Student: The target is Protein suppressor of underreplication, from Culex pipiens.

Target sequence: MEGPNQLFRETVNLDHSTAIPGSVVEKLASHQLEGIRIIHRGLAQNNGFILNDESGLGKTHQVIGYLSAVSTSADKSAIICSSLQRIHHWIYHIELLTKLDFTIAGENIDYANHQIVLTTSENFHHLSKQVAIKLLVIDETKGTKFDTALLKAIANFTTAKKVVSPKQ

Starting minibinder: MPIIFADMASEEHAEENLALVREVFTDYDVERVRGPIREVSGSDDPALAGLRVDPEEDVIHLAFGVDRERGEAPYFRLRRRS

Predicted complex (target, then binder):
Amino acid sequence: MEGPNQLFRETVNLDHSTAIPGSVVEKLASHQLEGIRIIHRGLAQNNGFILNDESGLGKTHQVIGYLSAVSTSADKSAIICSSLQRIHHWIYHIELLTKLDFTIAGENIDYANHQIVLTTSENFHHLSKQVAIKLLVIDETKGTKFDTALLKAIANFTTAKKVVSPKQ
Amino acid sequence: MPIIFADMASEEHAEENLALVREVFTDYDVERVRGPIREVSGSDDPALAGLRVDPEEDVIHLAFGVDRERGEAPYFRLRRRS
């Protein structure tokens, strides 16, 4: 599997088939790794939103660390942002932590080889018609009212047919 | 398996948010509820409070805050009309 000169970076297994790459693990603090385990366990049990009432700079890194474990060109993730400035914020940190390939949703984009697609809530409608999204991250600026475009994105995602973990 | 990472609206604007939720989720009866975080997300972890979809009950829980001290969240409970 690995060549004789490859550095033995310890991956972090989230379960038997899901692991954070060692190159990403070494850039994360231990509390961020624990946060990722909590996210993974929570999402295995339901289709939950993650509320971040205690907004901190480390939450973005936790989500990106999780994306590195689950996002592939076949099983793409999308990040919905409130603005282009927020999109570039995510891009900066994706590039800092990972080698994941990303693009910004738009007209005439070939999504085949990208693992992450960044978009605004208004443009998610177009994206969802062109490519299957396995995982959706929503990053909205903390505010006093829900964003109508965000609610429409959630409604489309939650009311579309999806497979959830069996519960008994 | 969706993941949603949001900065949430506050309870201060719950009536405006309720109207918006009703406008968007037109096939649902929506009520405002306060209860344990586990009811909202299926987990006691406040970082995971936000959305729960129960396909057996055809119910959606959408949180709009977290009370960490009490382990509760205000949320909208959406029940699809038959």

Tutor: The structures and binding effects here are all computed, not measured, so they may be mistaken.

Student: Binder F25, in a loop, rests against target A155. In the computational model, does F25K tighten or loosen the complex?

Tutor: It loosens it, and the mutant has no reliable placement on the target. A charged lysine is probably a poor replacement for an aromatic ring on this nonpolar spot.

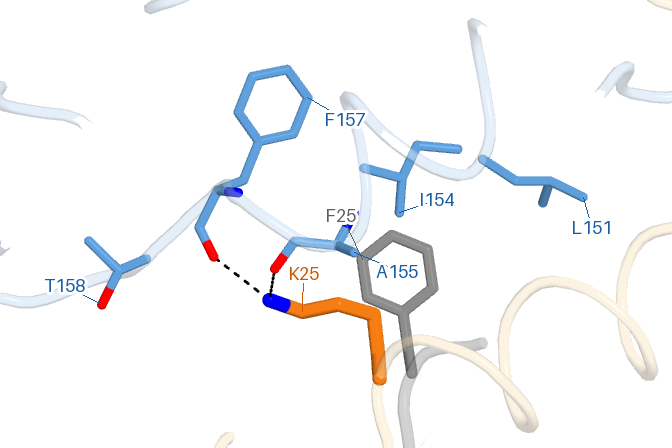
F25K near target L151, I154 and A155, with the old side chain gray, the new one orange and target residues blue. Only one of the repeated predictions is pictured each time, with dashes for its possible hydrogen bonds; the description keeps to bonds found in a majority of the models.

Student: Binder E16, in the first helix, lies against target K145, while loop residue A49 grazes target F49, I50 and L51. Hypothetically, would E16W with A49F make binding worse or better?

Tutor: Worse, by prediction, and the binder's position is again uncertain. Either bulky ring might crowd the interface, but the two effects cannot be separated.

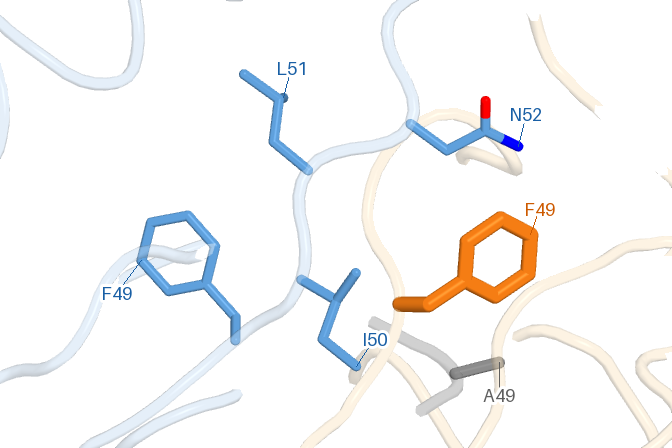
Binder A49F beside target F49, I50, L51 and N52.

Student: Binder L48, in that same loop, contacts target I38. Predict the consequence of L48A for target engagement.

Tutor: Probably no change. The alanine meets target F49 instead, suggesting that the leucine's contact is dispensable here. The starting design remains the current lead.

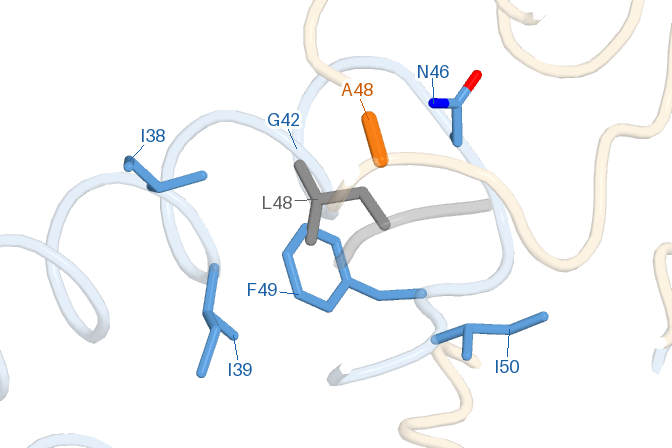
L48A among target I38, G42, N46 and F49.

Student: Binder M1 brushes target N47, K134, L135 and S165, and loop residue P55 has no lasting contact. Is M1Y with P55S a neutral change as far as binding goes?

Tutor: Yes, predicted to be neutral, so neither is kept. The tyrosine reaches target F157 without evident benefit, and the serine finds no steady partner.

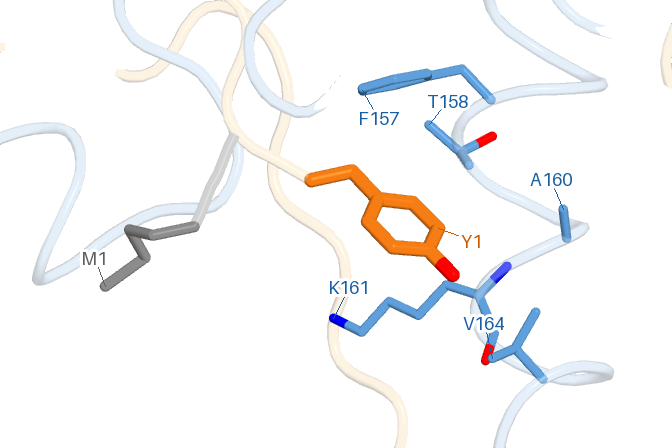
M1Y near target F157, T158 and K161, with the old binder laid onto the new pose.

Student: In the binder's first strand, P2 touches target F157 and A6 makes a backbone hydrogen bond with target I138. What is the expected affinity change for P2R with A6I?

Tutor: A predicted increase, making this the current lead. R2 lies against target L43 and pairs its backbone with target K134 and L136. I6 keeps the I138 bond and adds contacts with target K59, W90, V137 and D139. Proline lacks the amide hydrogen used in strand pairing, and isoleucine suits strands while filling more space than alanine, so either substitution could be responsible.

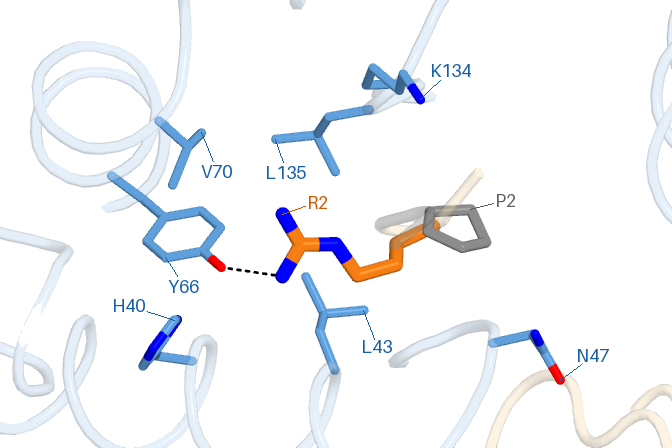
P2R beside target L43, N47, K134 and L135.

Student: In the binder's third strand, L51 and V53 both touch target N47 and T158. Both backbones bond to N47, and L51's also bonds to target G48. Do L51Y and V53Q together tighten or loosen the modelled complex?

Tutor: They loosen it and are dropped. The tyrosine gains a hydrogen bond to T158, but both backbone bonds to N47 disappear and the glutamine only skims the target. Compact nonpolar side chains may seat this strand better.

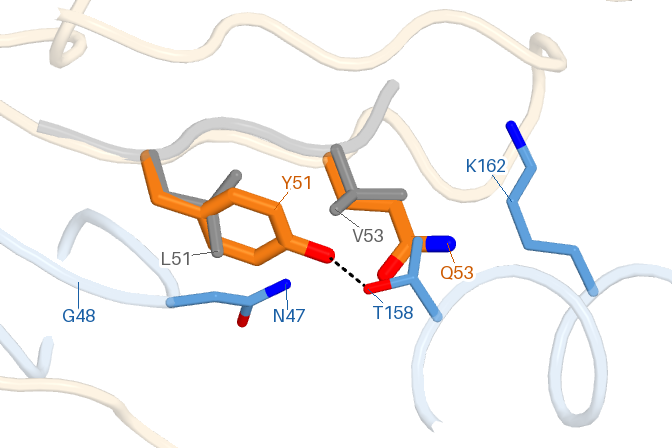
L51Y and V53Q with target N47, G48, T158 and K162.

Student: Binder I3 touches target L136 and I138 and pairs its backbone with target N47 and F49. Binder E16 still lies against target K145. Would I3F with E16H hypothetically bind worse or better?

Tutor: Better in the model, and both join the current lead. F3 keeps the pairing and the L136 contact, trading I138 for target I154 and F157, while H16 stays against K145. The ring plausibly fills that hydrophobic patch more fully, though the histidine may also contribute.

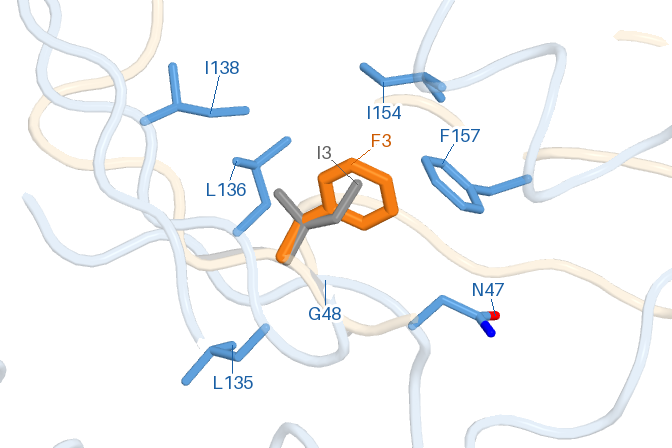
I3F among target L136, I138, I154 and F157.

Student: Binder A49 now contacts target N46, and P55 still has no steady partner. What do you predict for engagement with A49V and P55E?

Tutor: Probably no change, so the current lead stands. V49 forms a backbone bond with target I50 and E55 reaches target K161. Losses elsewhere, including binder I4's contact with target Y66, may offset those gains.

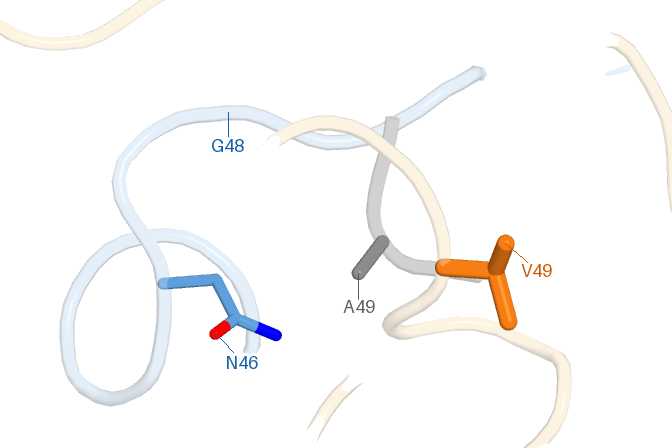
A49V near target N46 and G48.

Student: Binder L48 has a backbone bond with target I50, and A49 touches target N46. Is L48V with A49V neutral for binding?

Tutor: Yes, neutral in the prediction, and the pair is set aside. V48 sits against target G42 and its backbone bonds to N46, while V49 takes over the I50 bond. The loop seems to exchange one grip for a comparable one.

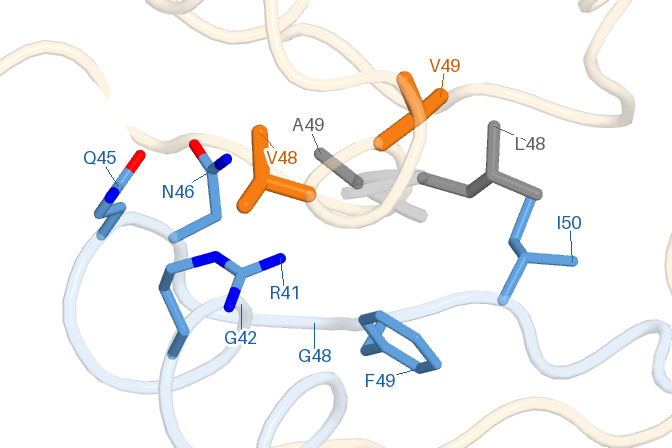
L48V and A49V alongside target G42, N46, F49 and I50.

Student: Binder D45, in a loop, forms a salt bridge with target R41. How is affinity expected to change with D45I?

Tutor: A decrease is expected. Isoleucine still touches R41 but cannot pair with its charge. With only one substitution, the lost salt bridge is the likely cause.

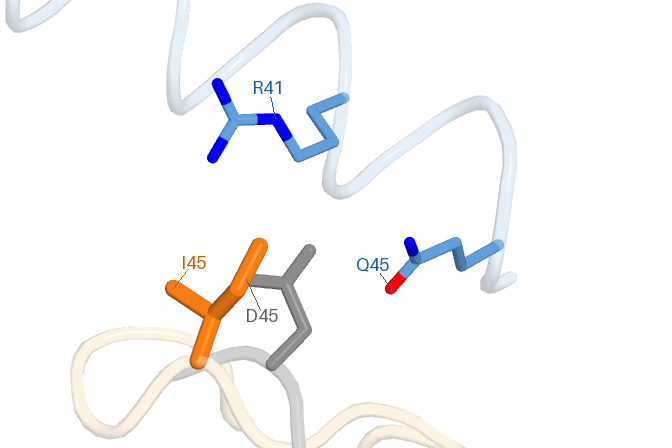
D45I with target R41 and Q45.

Student: Besides its strand pairing, binder R2 touches target L43 and hydrogen-bonds to its backbone. Binder F76, in the fifth strand, contacts target F146. In the model, do R2K and F76M tighten or loosen the complex?

Tutor: They loosen it. Lysine preserves the arginine's interactions and adds others with target N46 and N47, whereas methionine hardly reaches F146. That points toward the lost aromatic contact, though neither substitution appears alone.

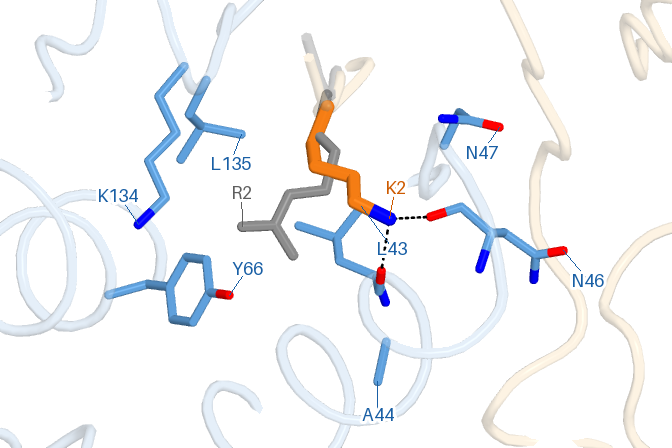
R2K near target L43, N46, N47 and K134.

Student: Binder F5, in the first strand, nestles among target G48, I50, I138 and I154, with backbone bonds to target F49 and L51. Would F5L be predicted to bind worse or better?

Tutor: Far worse in the model. Leucine touches only target F49 and I138, both backbone bonds go, and neighboring binder I6 loses target V137. Being hydrophobic is apparently not enough: the broad, flat ring seems to fill this site and hold the strand in place.

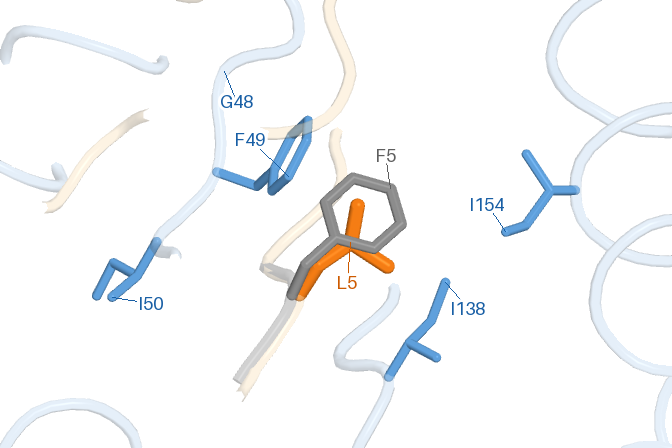
F5L among target G48, F49, I50, I138 and I154.

Student: In the binder's loops, S10 grazes target G143, A49 touches target N46 and F64 contacts target F146. Predict the consequence of S10A, A49V and F64Y together.

Tutor: Probably stronger engagement, and all three enter the current lead. A10 brushes target T144 and F146, V49 makes its backbone bond with target I50, and Y64 stays on F146. Binder A9 also gains a backbone bond to G143, so that loop may sit better. No single substitution earns the credit, and A49V's earlier valine-bearing combinations were neutral.

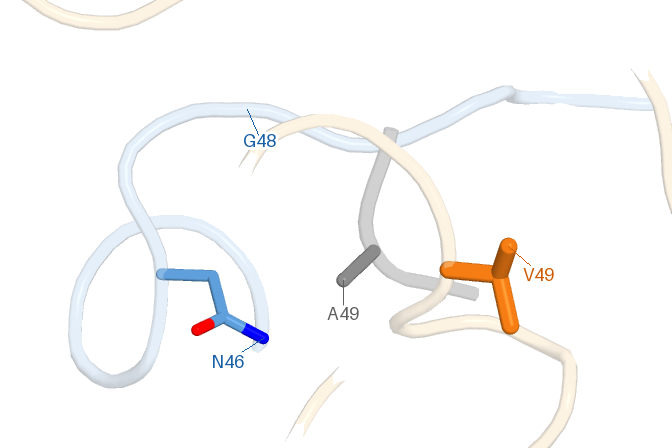
A49V with target N46 and G48.

Student: Binder L48 now lies against target G42, with its backbone bonded to target N46. Is L48V neutral on this background?

Tutor: No, it is predicted to be strongly beneficial and becomes the current lead. V48 fits against both G42 and N46. Farther off, binder F3 exchanges target F157 for L150 and A153, and binder I4 regains target I39. The shorter side chain may let the binder settle differently. Yet the same two valines were neutral without A10 and Y64, a dependence the contacts don't fully explain.

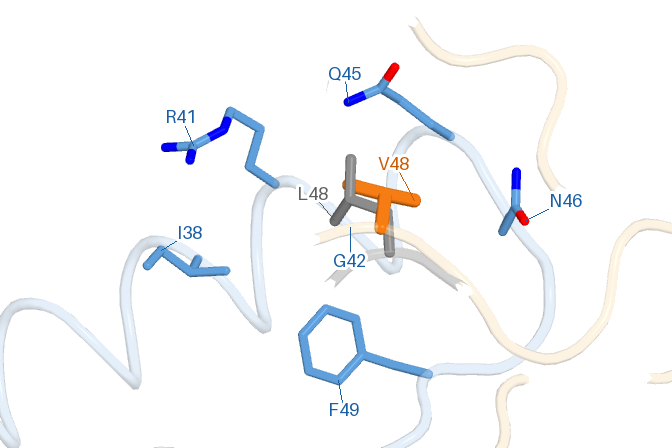
L48V beside target I38, G42, N46 and F49.

Student: Binder L20, in the first helix, rests on target F146 and L151, and loop residue R68 just reaches target I50. What affinity change is expected for L20H with R68N?

Tutor: A large predicted decrease. Histidine hydrogen-bonds to target T148 and the F146 backbone but loses the snug contact with F146, and N68 has no steady partner. Binder F3 and F5 both lose target L150. A polar ring probably suits this greasy patch poorly, though R68N may share the blame.

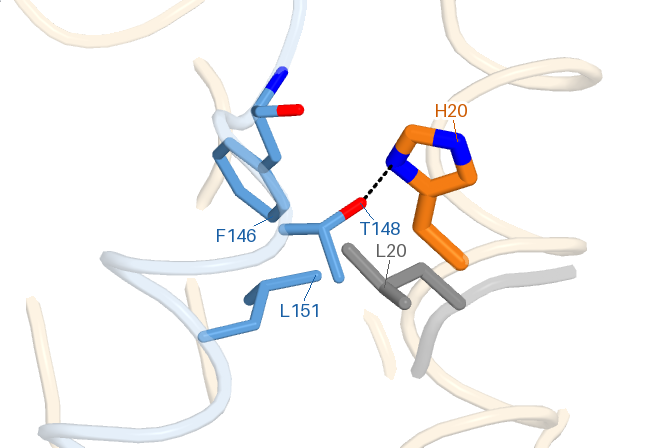
L20H with target F146, T148 and L151.

Student: Binder R2 touches target L43 and N47 and bonds to L43's backbone, while F5 contacts target G48, I50, I138 and L150. Do R2V and F5Q tighten or loosen the computed complex?

Tutor: They loosen it greatly, although both keep their strand pairing. Valine loses the L43 hydrogen bond. Glutamine gains one to target E140 but gives up G48 and L150. Given F5L, losing the ring is a plausible cause, but R2V could matter too.

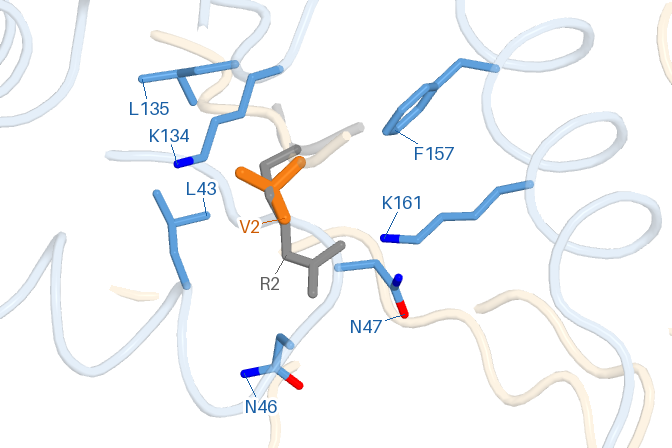
R2V near target L43, N47, K134 and L135.

Student: Binder L20 contacts target F146 and L151, and D58, in the fourth strand, forms a salt bridge with target K162. Hypothetically, would L20F with D58S be worse or better?

Tutor: Much worse, the model suggests. Phenylalanine only skims target F146, T148 and L151, serine loses the salt bridge, and binder F3 and F5 again leave target L150. Both rings at position 20 accompany that shift, hinting that leucine's shape matters, but each comes with a second substitution.

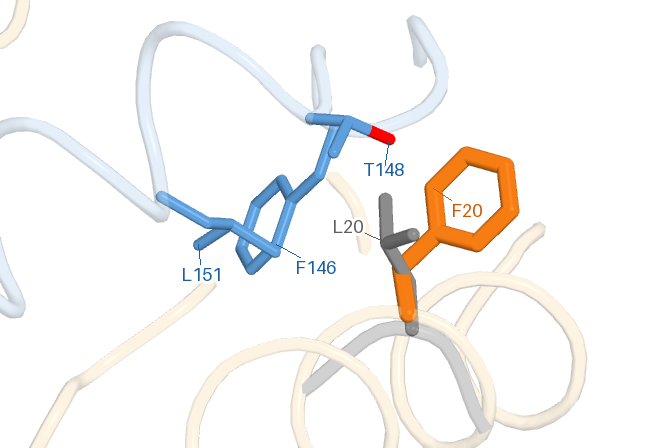
L20F beside target F146, T148 and L151.

Student: Which design comes out best overall?

Tutor: The one carrying P2R, I3F, A6I, S10A, E16H, L48V, A49V and F64Y. It is predicted to bind far better than the start, with a confidently modelled interface.

Final sequence: MRFIFIDMAAEEHAEHNLALVREVFTDYDVERVRGPIREVSGSDDPAVVGLRVDPEEDVIHLAYGVDRERGEAPYFRLRRRS

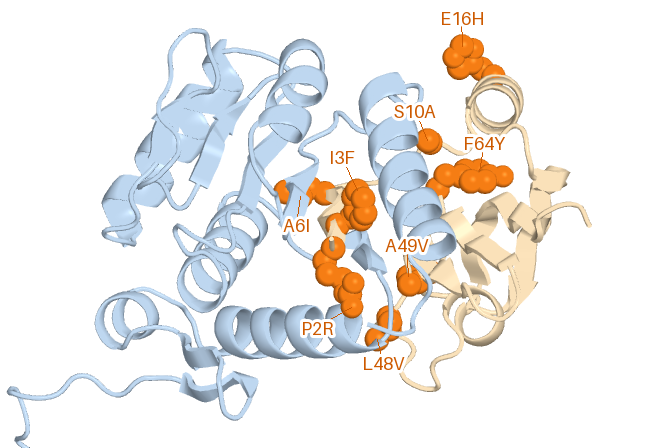
The whole final complex, with the target pale blue, the binder pale orange and side chains that differ from the start as orange spheres.

Student: What does this target want from a binder?

Tutor: The predictions favor a first strand that pairs with the target on both sides, along N47 to L51 and K134 to I138. On the binder, that means a residue able to donate a backbone hydrogen bond at position 2, aromatic rings at 3 and 5 facing the hydrophobic patch around target L150, and isoleucines at 4 and 6. F5 has the clearest individual support.

They also favor nonpolar cover for target F146, L151 and A155 from binder L20, F25, Y64 and F76, and compact side chains at binder 48, 49, 51 and 53, with valine at 48 helping only in the right surroundings. Acidic residues at binder 45 and 58 complement target R41 and K162, with firmer evidence for 45.

The predictions argue against shrinking F5, putting lysine at 25 or removing those acids, and more tentatively against rings at 20 or 49. Extra hydrogen bonds do not rescue the mutants that give up close nonpolar fit.